Side-chain edits to a nanobody against an iron-molybdenum cofactor biosynthesis protein

The target was a dinitrogenase iron-molybdenum cofactor biosynthesis domain-containing protein from Desulfovibrionaceae.

Target sequence: MKIAVAARKKNNTYMVEPVFGRADLFVLVEENGNDRVVIENPYRDDTEAAGRKVAQWLIQEGVTTVLCGDVGAKTRFYLSEGGIFSGIGYDGTVDEALARFAAS

Starting nanobody, numbered sequentially along the chain: QVQLVESGGGLVQPGGSLRLSCAASGFTINGYVMYWVRQAPGKGPEWLSHMVPLYDYAKYTDSVKGRFTISRDNAKNTLYLQMNSLKPDDTAVYYCVAKRLFNPHVVYWGQGTQVTVSS

Predicted starting complex, target first:
């Protein structure tokens, strides 16, 4: 299982991003939650289809779950076709989102 | 060999306090969501509190919020429940439950410890 949390850095804390395709970065967490990798979103500033491009990229990265504030309906469908579950309505710190998802 | 062993239950008067312990072996609690669940006679199980040790995150049901505190000691691989201002309605068997982080198919239950709140 590989979880990607859409995020932005605020001071020294990673916060959940409300808009999937515009996230500054993704925090990737693998099984057991012990290791994490922070990767920058290469499509953040794209003028068109940022959500679809990010979705395709995360599919290629082997992500199985995305946590974010919101993901548009078309992009959610695209993610699910690539085997990615979309968890929406997350906010707060990345750690809070991961803890809420683990307990759900 | 996985095991969860609860202890610290007993008989206490209303308004009293107890501290329950749950010693885990065969796995590290830091990789799990840790729960306290109770079951009163003739009732279904009631989830009271859970903690995600890795993220130092805890949550409580409304009926125990402010009275009970979940905590852990990672070095002892042990979960705790501090129970204050106990009421007769808190009388139940208390269970420790561990659910593997990000893999809900792996769940372990302890045998339970009896708490009785009576005059």
């Amino acid at each position: 299982m590989k979880i990607a949390v859409a995020a932005r850095k605020k001071n020294n804390t990673y916060m959940v991003e409300p808009v999937f395709g515009r996230a500054d970065l993704f925090v990737l967490v693998e099984e057991n939650g012990n290791d994490r990798v922070v990767i920058e979103n290469p499509y953040r500033d794209d003028t068109e289809a940022a959500g679809r491009k990010v979705a395709q990229w995360l599919i290629q990265e082997g992500v199985t779950t995305v946590l974010c504030g919101d993901v548009g309906a078309k992009t959610r469908f695209y993610l699910s076709e690539g085997g990615i579950f979309s968890g929406i309505g997350y906010d707060g710190t990345v750690d809070e989102a991961l803890a809420r998802f683990a307990a759900s | 060999q996985v095991q969860l062993v609860e202890s610290g239950g007993g008989l206490v008067q209303p308004g009293g306090s107890l501290r329950l312990s749950c010693a885990a072996s065969g796995f590290t609690i830091n990789g799990y969501v840790m729960y306290w669940v109770r079951q009163a006679p003739g009732k279904g199980p009631e989830w009271l509190s859970h903690m995600v040790p890795l993220y130092d995150y805890a949550k409580y049901t409304d009926s125990v919020k402010g009275r009970f505190t979940i905590s852990r000691d990672n070095a002892k691989n042990t979960l705790y429940l501090q129970m204050n201002s106990l009421k007769p309605d808190d009388t139940a068997v208390y269970y420790c439950v561990a659910k593997r982080l990000f893999n809900p198919h792996v769940v372990y239950w302890g045998q339970g410890t009896q708490v009785t709140v009576s005059s």

All structures and outcomes described here were computed, not measured, and may not reflect real binding.

According to the structural model, the first candidate, K99→R + F102→Y, greatly decreased binding relative to the starting design. Both edits lay in CDR3, where K99 had hydrogen-bonded to the backbone of target S104 and F102 had rested against a largely nonpolar patch formed by target M1, I3, G33, L98, F101 and A102. The candidate could not be placed reliably on the target, so neither edit could be singled out. The starting design remained the incumbent.

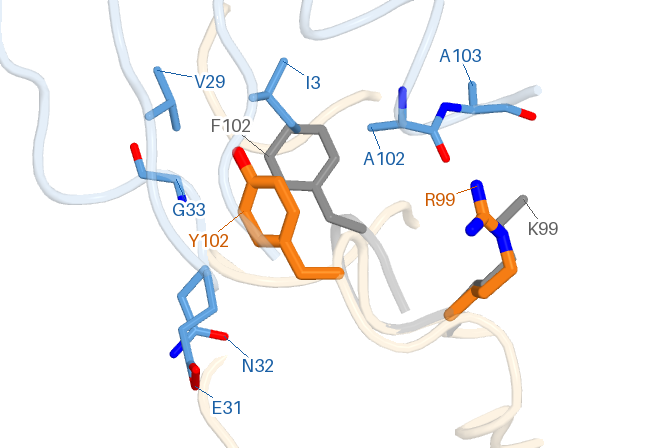
K99→R + F102→Y superposed on the incumbent's pose near target I3, E31, A102 and A103, with old side chains gray, new ones orange and target residues blue. Dashes in these pictures mark polar contacts in a single prediction; the description keeps to bonds found in a majority of the models.

The predicted outcome of D56→N + F102→Y was a large loss of binding. D56, in CDR2, had made no steady contact, and its edit removed a negative charge with little change in shape. The tyrosine again brought a hydroxyl to a nonpolar patch, which might have been costly, but the pose was too uncertain to show this.

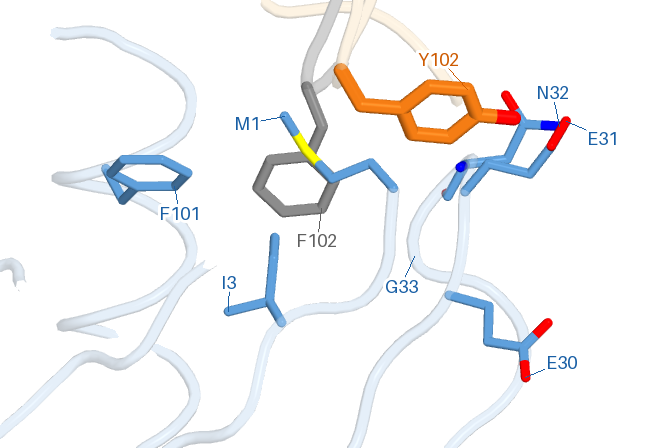
F102→Y overlaid on the incumbent's pose near target M1, I3 and F101.

The computed affinity of the G31→L + F102→Y variant fell sharply. Binder G31, in CDR1, had no lasting contact with the target, and leucine added bulk there while restricting the backbone. No dependable pose emerged. The tyrosine was common to all the candidates so far, but it had never been tested alone.

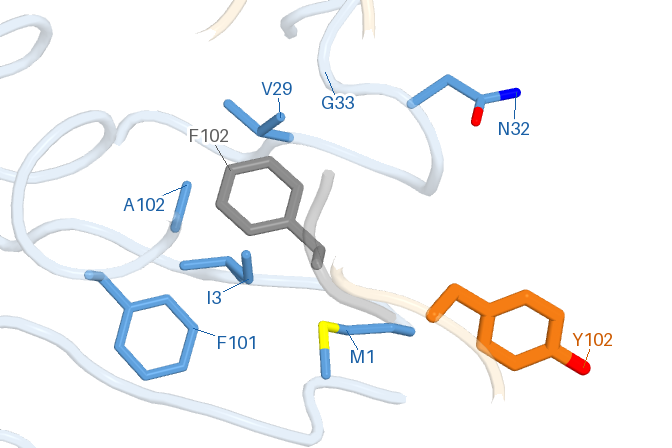
F102→Y overlaid on the incumbent's pose near target I3, G33 and A102.

With L101→M + F102→Y, modelled binding improved over the incumbent. Binder M101 lay against target A102, as the leucine had. Y102 kept the contacts with target M1, I3, F101 and A102, but exchanged target G33 and L98 for E31. Elsewhere, binder Y57 gained a contact with target E96, while binder V33 and H50 lost theirs with the end of the target's C-terminal helix and K99 lost its hydrogen bond. The flexible, unbranched methionine may have let the loop settle in a way that accommodated the tyrosine, although the credit belonged to the pair. This candidate became the incumbent.

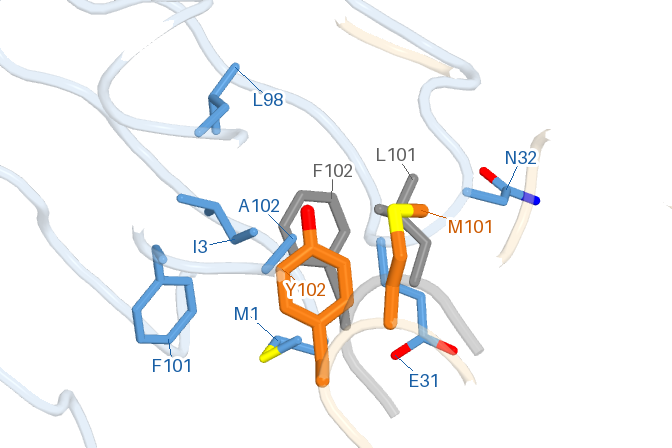
L101→M + F102→Y with target M1, I3, E31, F101 and A102.

The model predicted that L54→H + Y102→K greatly decreased binding. In the incumbent, L54 of CDR2 touched the target loop residue N32, and the ring of Y102 covered the nonpolar patch. Both positions became more polar, and no reliable pose was found. Lysine plausibly made a poor substitute for a ring beside target I3 and F101, even with the acidic target E31 nearby.

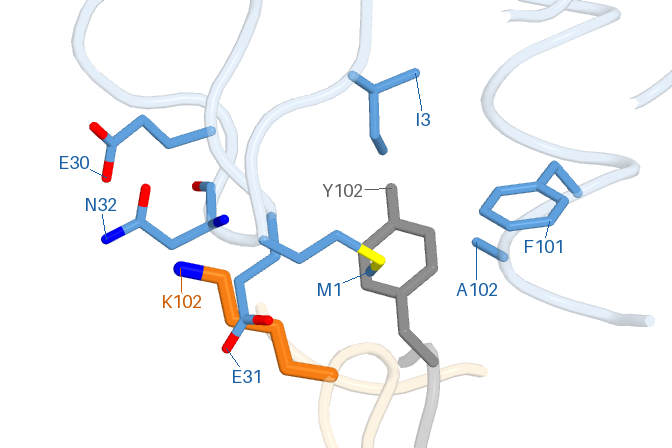
Y102→K overlaid on the incumbent's pose near target I3, E31 and F101.

The expected result of Y35→F + Y57→G was a severe loss of binding. Binder Y35, in CDR1, had only grazed target A103, whereas Y57, in CDR2, had lain across E96 and A99 of the target helix. The candidate had no well-defined position on the target. Removing an entire ring and loosening the CDR2 backbone seemed a likelier cause than removing a hydroxyl at the margin.

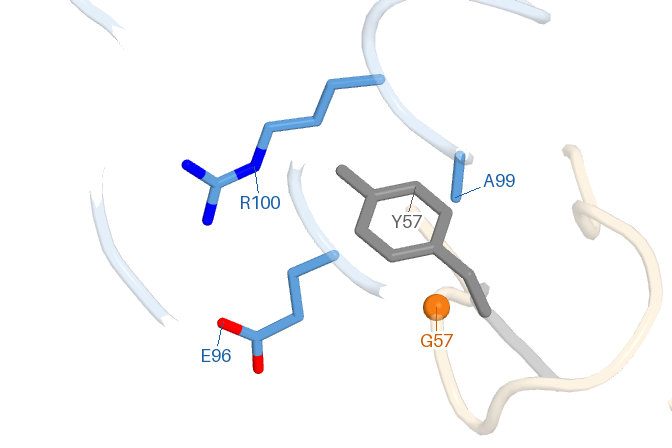
Y57→G overlaid on the incumbent's pose near target E96, A99 and R100.

The predicted affinity of the Y55→F + Y102→F variant decreased. Each phenylalanine kept the neighbours of the tyrosine it replaced: target D95, L98 and A99 for F55 in CDR2, and target M1, I3, E31, F101 and A102 for F102. Binder V33 regained target A102, while Y57 lost target E96. The rings thus appeared sufficient to hold the pose. One or both hydroxyls may have helped near the target's acidic residues, but the contacts did not establish this, and the tyrosines were retained.

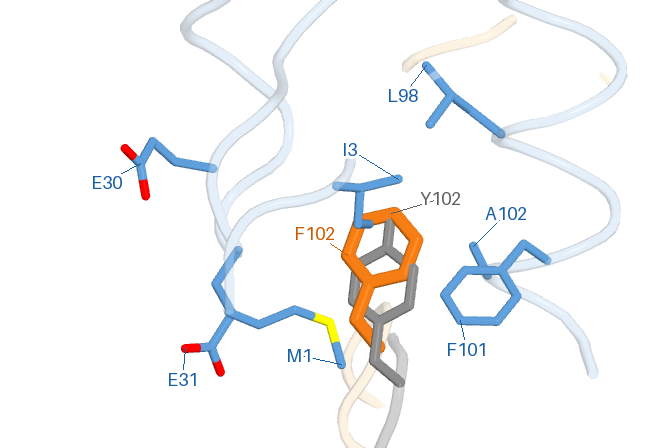
Y102→F with target M1, I3, E31, F101 and A102.

With V52→W + Y102→H, computed binding deteriorated sharply against the incumbent. V52, in CDR2, had sat against target A99, where a much larger indole may not have fitted. Histidine meanwhile offered the nonpolar patch a smaller, more polar ring. Either could have been responsible, since the model settled on no convincing arrangement.

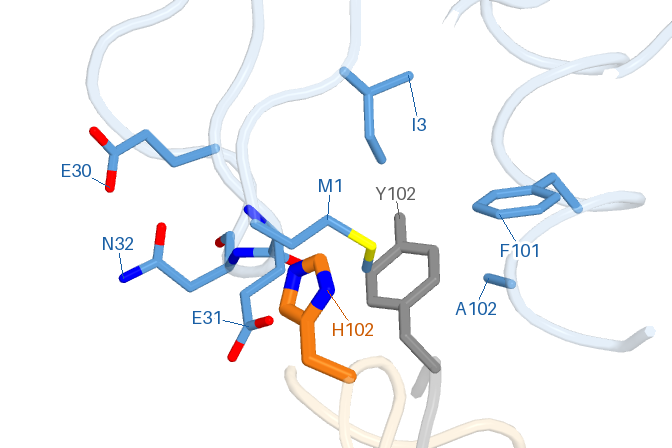
Y102→H overlaid on the incumbent's pose near target M1, I3 and F101.

According to the model, I29→L + M101→L greatly decreased binding. Binder I29, in CDR1, had made no consistent contact, and M101 had lain against target A102. Reverting the methionine recreated the pairing of L101 with Y102 found in the first three candidates, and the pose again became uncertain. An effect of L29 on the shape of CDR1 could not be excluded.

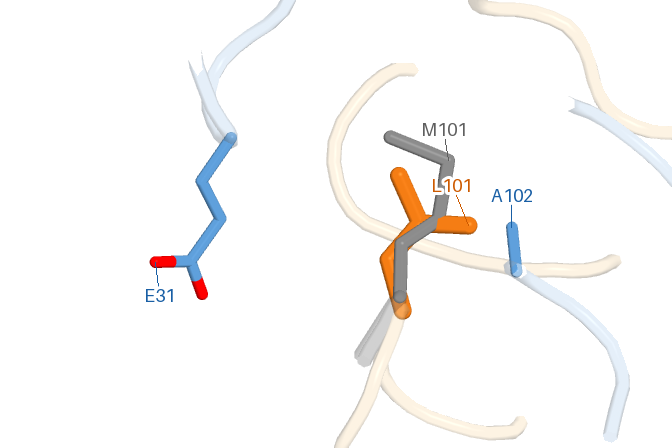
M101→L with target E31 and A102.

The predicted outcome of M101→L + V106→L was a large loss of binding. V106, in CDR3, had no stable contact with the target, and this candidate also lacked a trustworthy pose. Every design combining L101 with Y102 had now fared badly, whatever its other edit. Because leucine had been tolerated beside the original F102, the likeliest inference was that the binder's tyrosine depended on the neighbouring methionine.

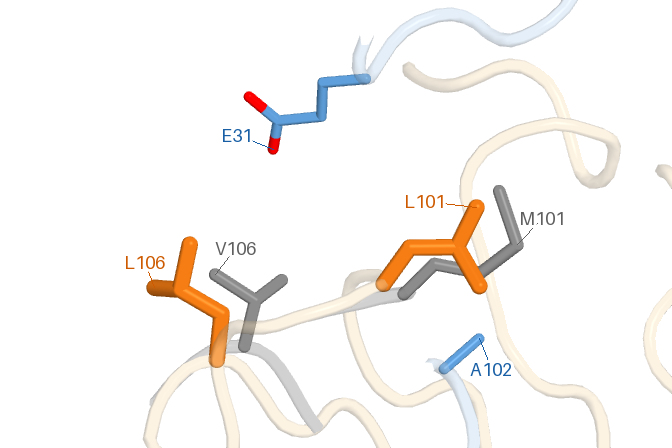
M101→L + V106→L with target E31 and A102.

The modelled affinity of the L54→N + Y102→R variant dropped steeply. Asparagine could in principle have hydrogen-bonded to target N32, and arginine could have paired with target E31, but no credible pose supported either. As with the earlier lysine candidate, the loss of nonpolar surface at binder positions 54 and 102 may have outweighed any polar gain.

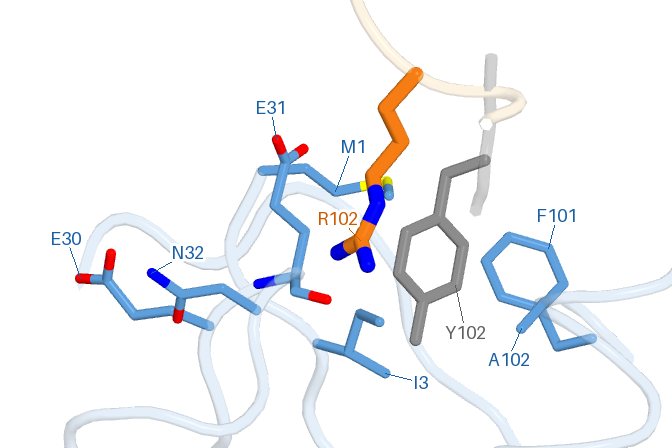
Y102→R overlaid on the incumbent's pose near target I3, E31 and F101.

With Y57→F + Y102→W, predicted binding fell far below that of the incumbent. Both positions stayed aromatic, yet the nanobody could not be positioned with confidence. The indole may have been too broad for the space between target M1, I3 and F101, or binder Y57 may have needed its hydroxyl near target E96. Aromatic character alone was evidently not enough.

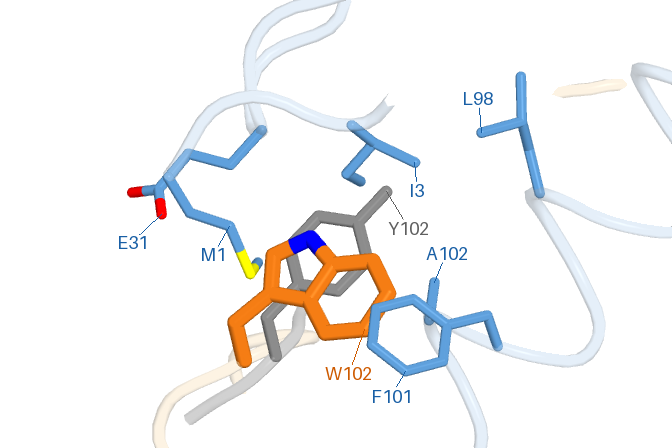
Y102→W overlaid on the incumbent's pose near target M1, I3 and F101.

The model indicated that T28→S + Y102→G greatly decreased binding. The first edit removed only a methyl group from a CDR1 residue with no steady contact. The second removed the side chain that reached most widely across the target. The pose was unresolved, most plausibly because nothing remained to cover the nonpolar patch.

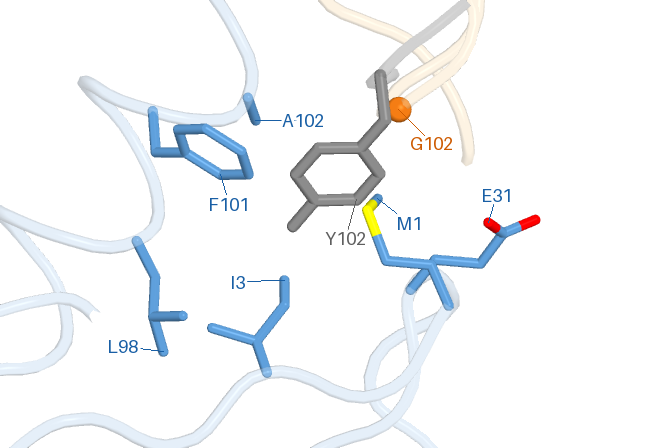
Y102→G overlaid on the incumbent's pose near target I3, F101 and A102.

The computed result of L54→Q + Y57→D was a heavy loss of binding. CDR3 was unchanged, but no reliable pose survived these CDR2 edits. Aspartate replaced the ring over target A99 with a short acid that target E96 might repel, while glutamine made the contact with target N32 more polar. Position 54 had only ever changed alongside a major contact residue, so its own preference remained unclear.

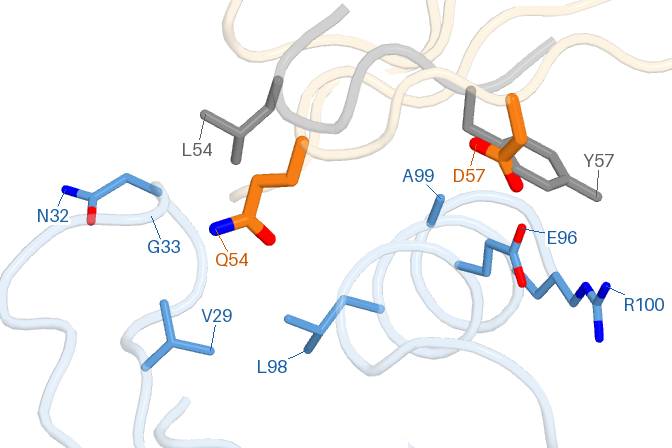
L54→Q + Y57→D overlaid on the incumbent's pose near target N32, E96, A99 and R100.

The expected affinity of the V52→P + Y55→F variant decreased greatly. Both binder residues had touched target A99, and Y55 had also reached target D95 and L98. F55 had been compatible with a defined pose in an earlier candidate, but here there was none. Suspicion therefore fell more on the proline, which removed a backbone hydrogen-bond donor and could have distorted CDR2.

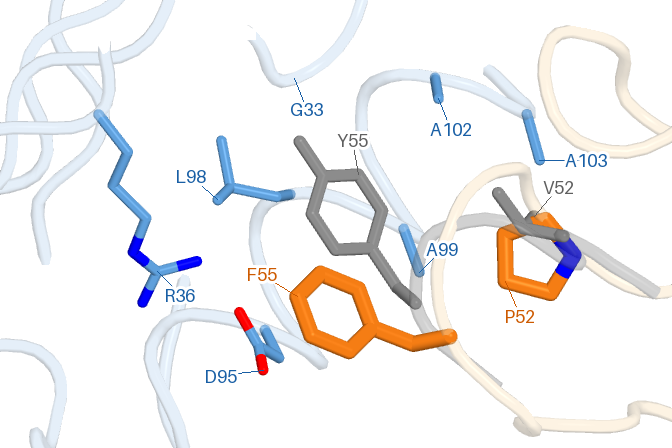
V52→P + Y55→F overlaid on the incumbent's pose near target D95, L98 and A99.

With A58→K + K99→R, modelled binding improved over the incumbent. Position 58, in CDR2, made no steady contact before or after. Binder K99 had also been disengaged, but R99 hydrogen-bonded to the backbone of target A102, A103 and S104 and rested against A103. The end of a helix exposes carbonyl oxygens, which suit the multiple donors of a guanidinium group. This probably explained the gain, although K58 could have contributed. The arginine had fared badly in the first candidate, but there it had accompanied the pairing of L101 with Y102. Both edits were carried forward.

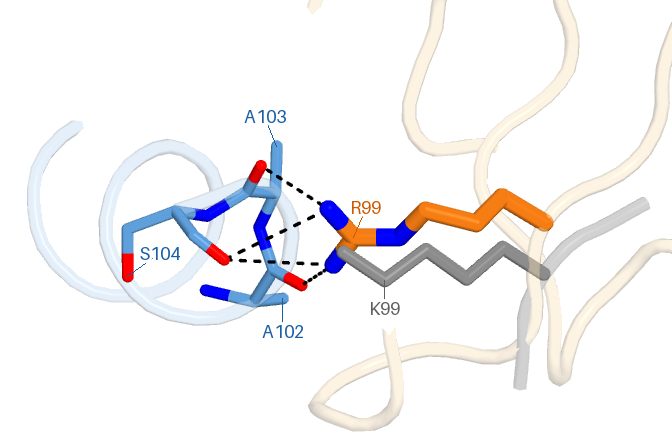
K99→R with target A102, A103 and S104.

According to the structural model, G31→L + Y35→P increased binding. Binder L31 reached target N32, which the glycine had not, while P35 gave up the tyrosine's marginal contact with target A103. The leucine may have extended the interface along the target loop, and its earlier poor showing had likewise come with L101 beside Y102. The contacts did not reveal whether the proline helped or was merely tolerated. This candidate became the incumbent.

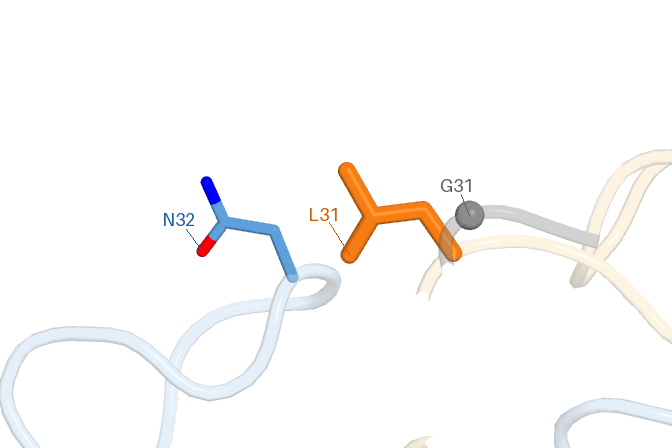
G31→L with target N32.

That design was the best overall. It carried G31→L + Y35→P + A58→K + K99→R + L101→M + F102→Y and was predicted to bind far better than the starting nanobody, although its interface was modelled with only moderate confidence.

Final sequence: QVQLVESGGGLVQPGGSLRLSCAASGFTINLYVMPWVRQAPGKGPEWLSHMVPLYDYKKYTDSVKGRFTISRDNAKNTLYLQMNSLKPDDTAVYYCVARRMYNPHVVYWGQGTQVTVSS

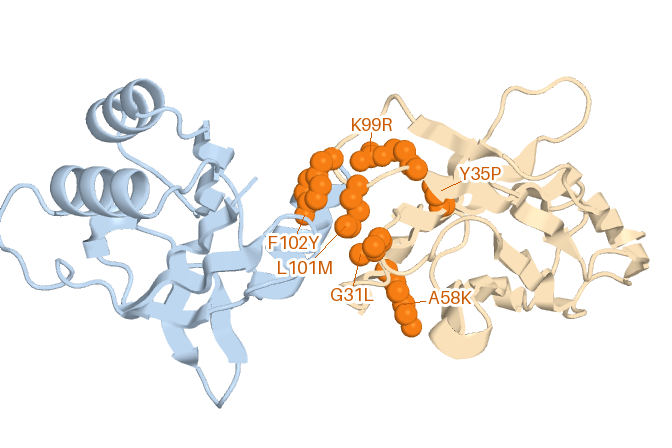
The final complex, with the target pale blue, the nanobody pale orange and the side chains that differ from the start as orange spheres.

The predictions favored a binder that covered the target's C-terminal helix and the nonpolar patch beside it. At binder position 102 they favored a six-membered aromatic ring against target M1, I3, F101 and A102, preferably tyrosine with methionine at 101. In the final model this tyrosine also hydrogen-bonded to the backbone of target E31, and its own backbone bonded to that of target A102. Arginine at binder position 99 suited the exposed backbone at the helix end. Along the helix, the preferred arrangement placed binder Y55 and Y57 over the stretch from target D95 to R100, with the compact binder V52 and V33 against target A99 and A103, respectively. Leucines at binder positions 31 and 54 met target N32.

The predictions disfavored leucine at binder position 101 beside Y102, and candidates with a charged residue, histidine, tryptophan or glycine at 102. They also went against candidates that replaced binder Y55 or Y57, put tryptophan or proline at 52, or made 54 polar. Because every edit was tested in a pair, these preferences applied most securely to the combinations in which they were seen.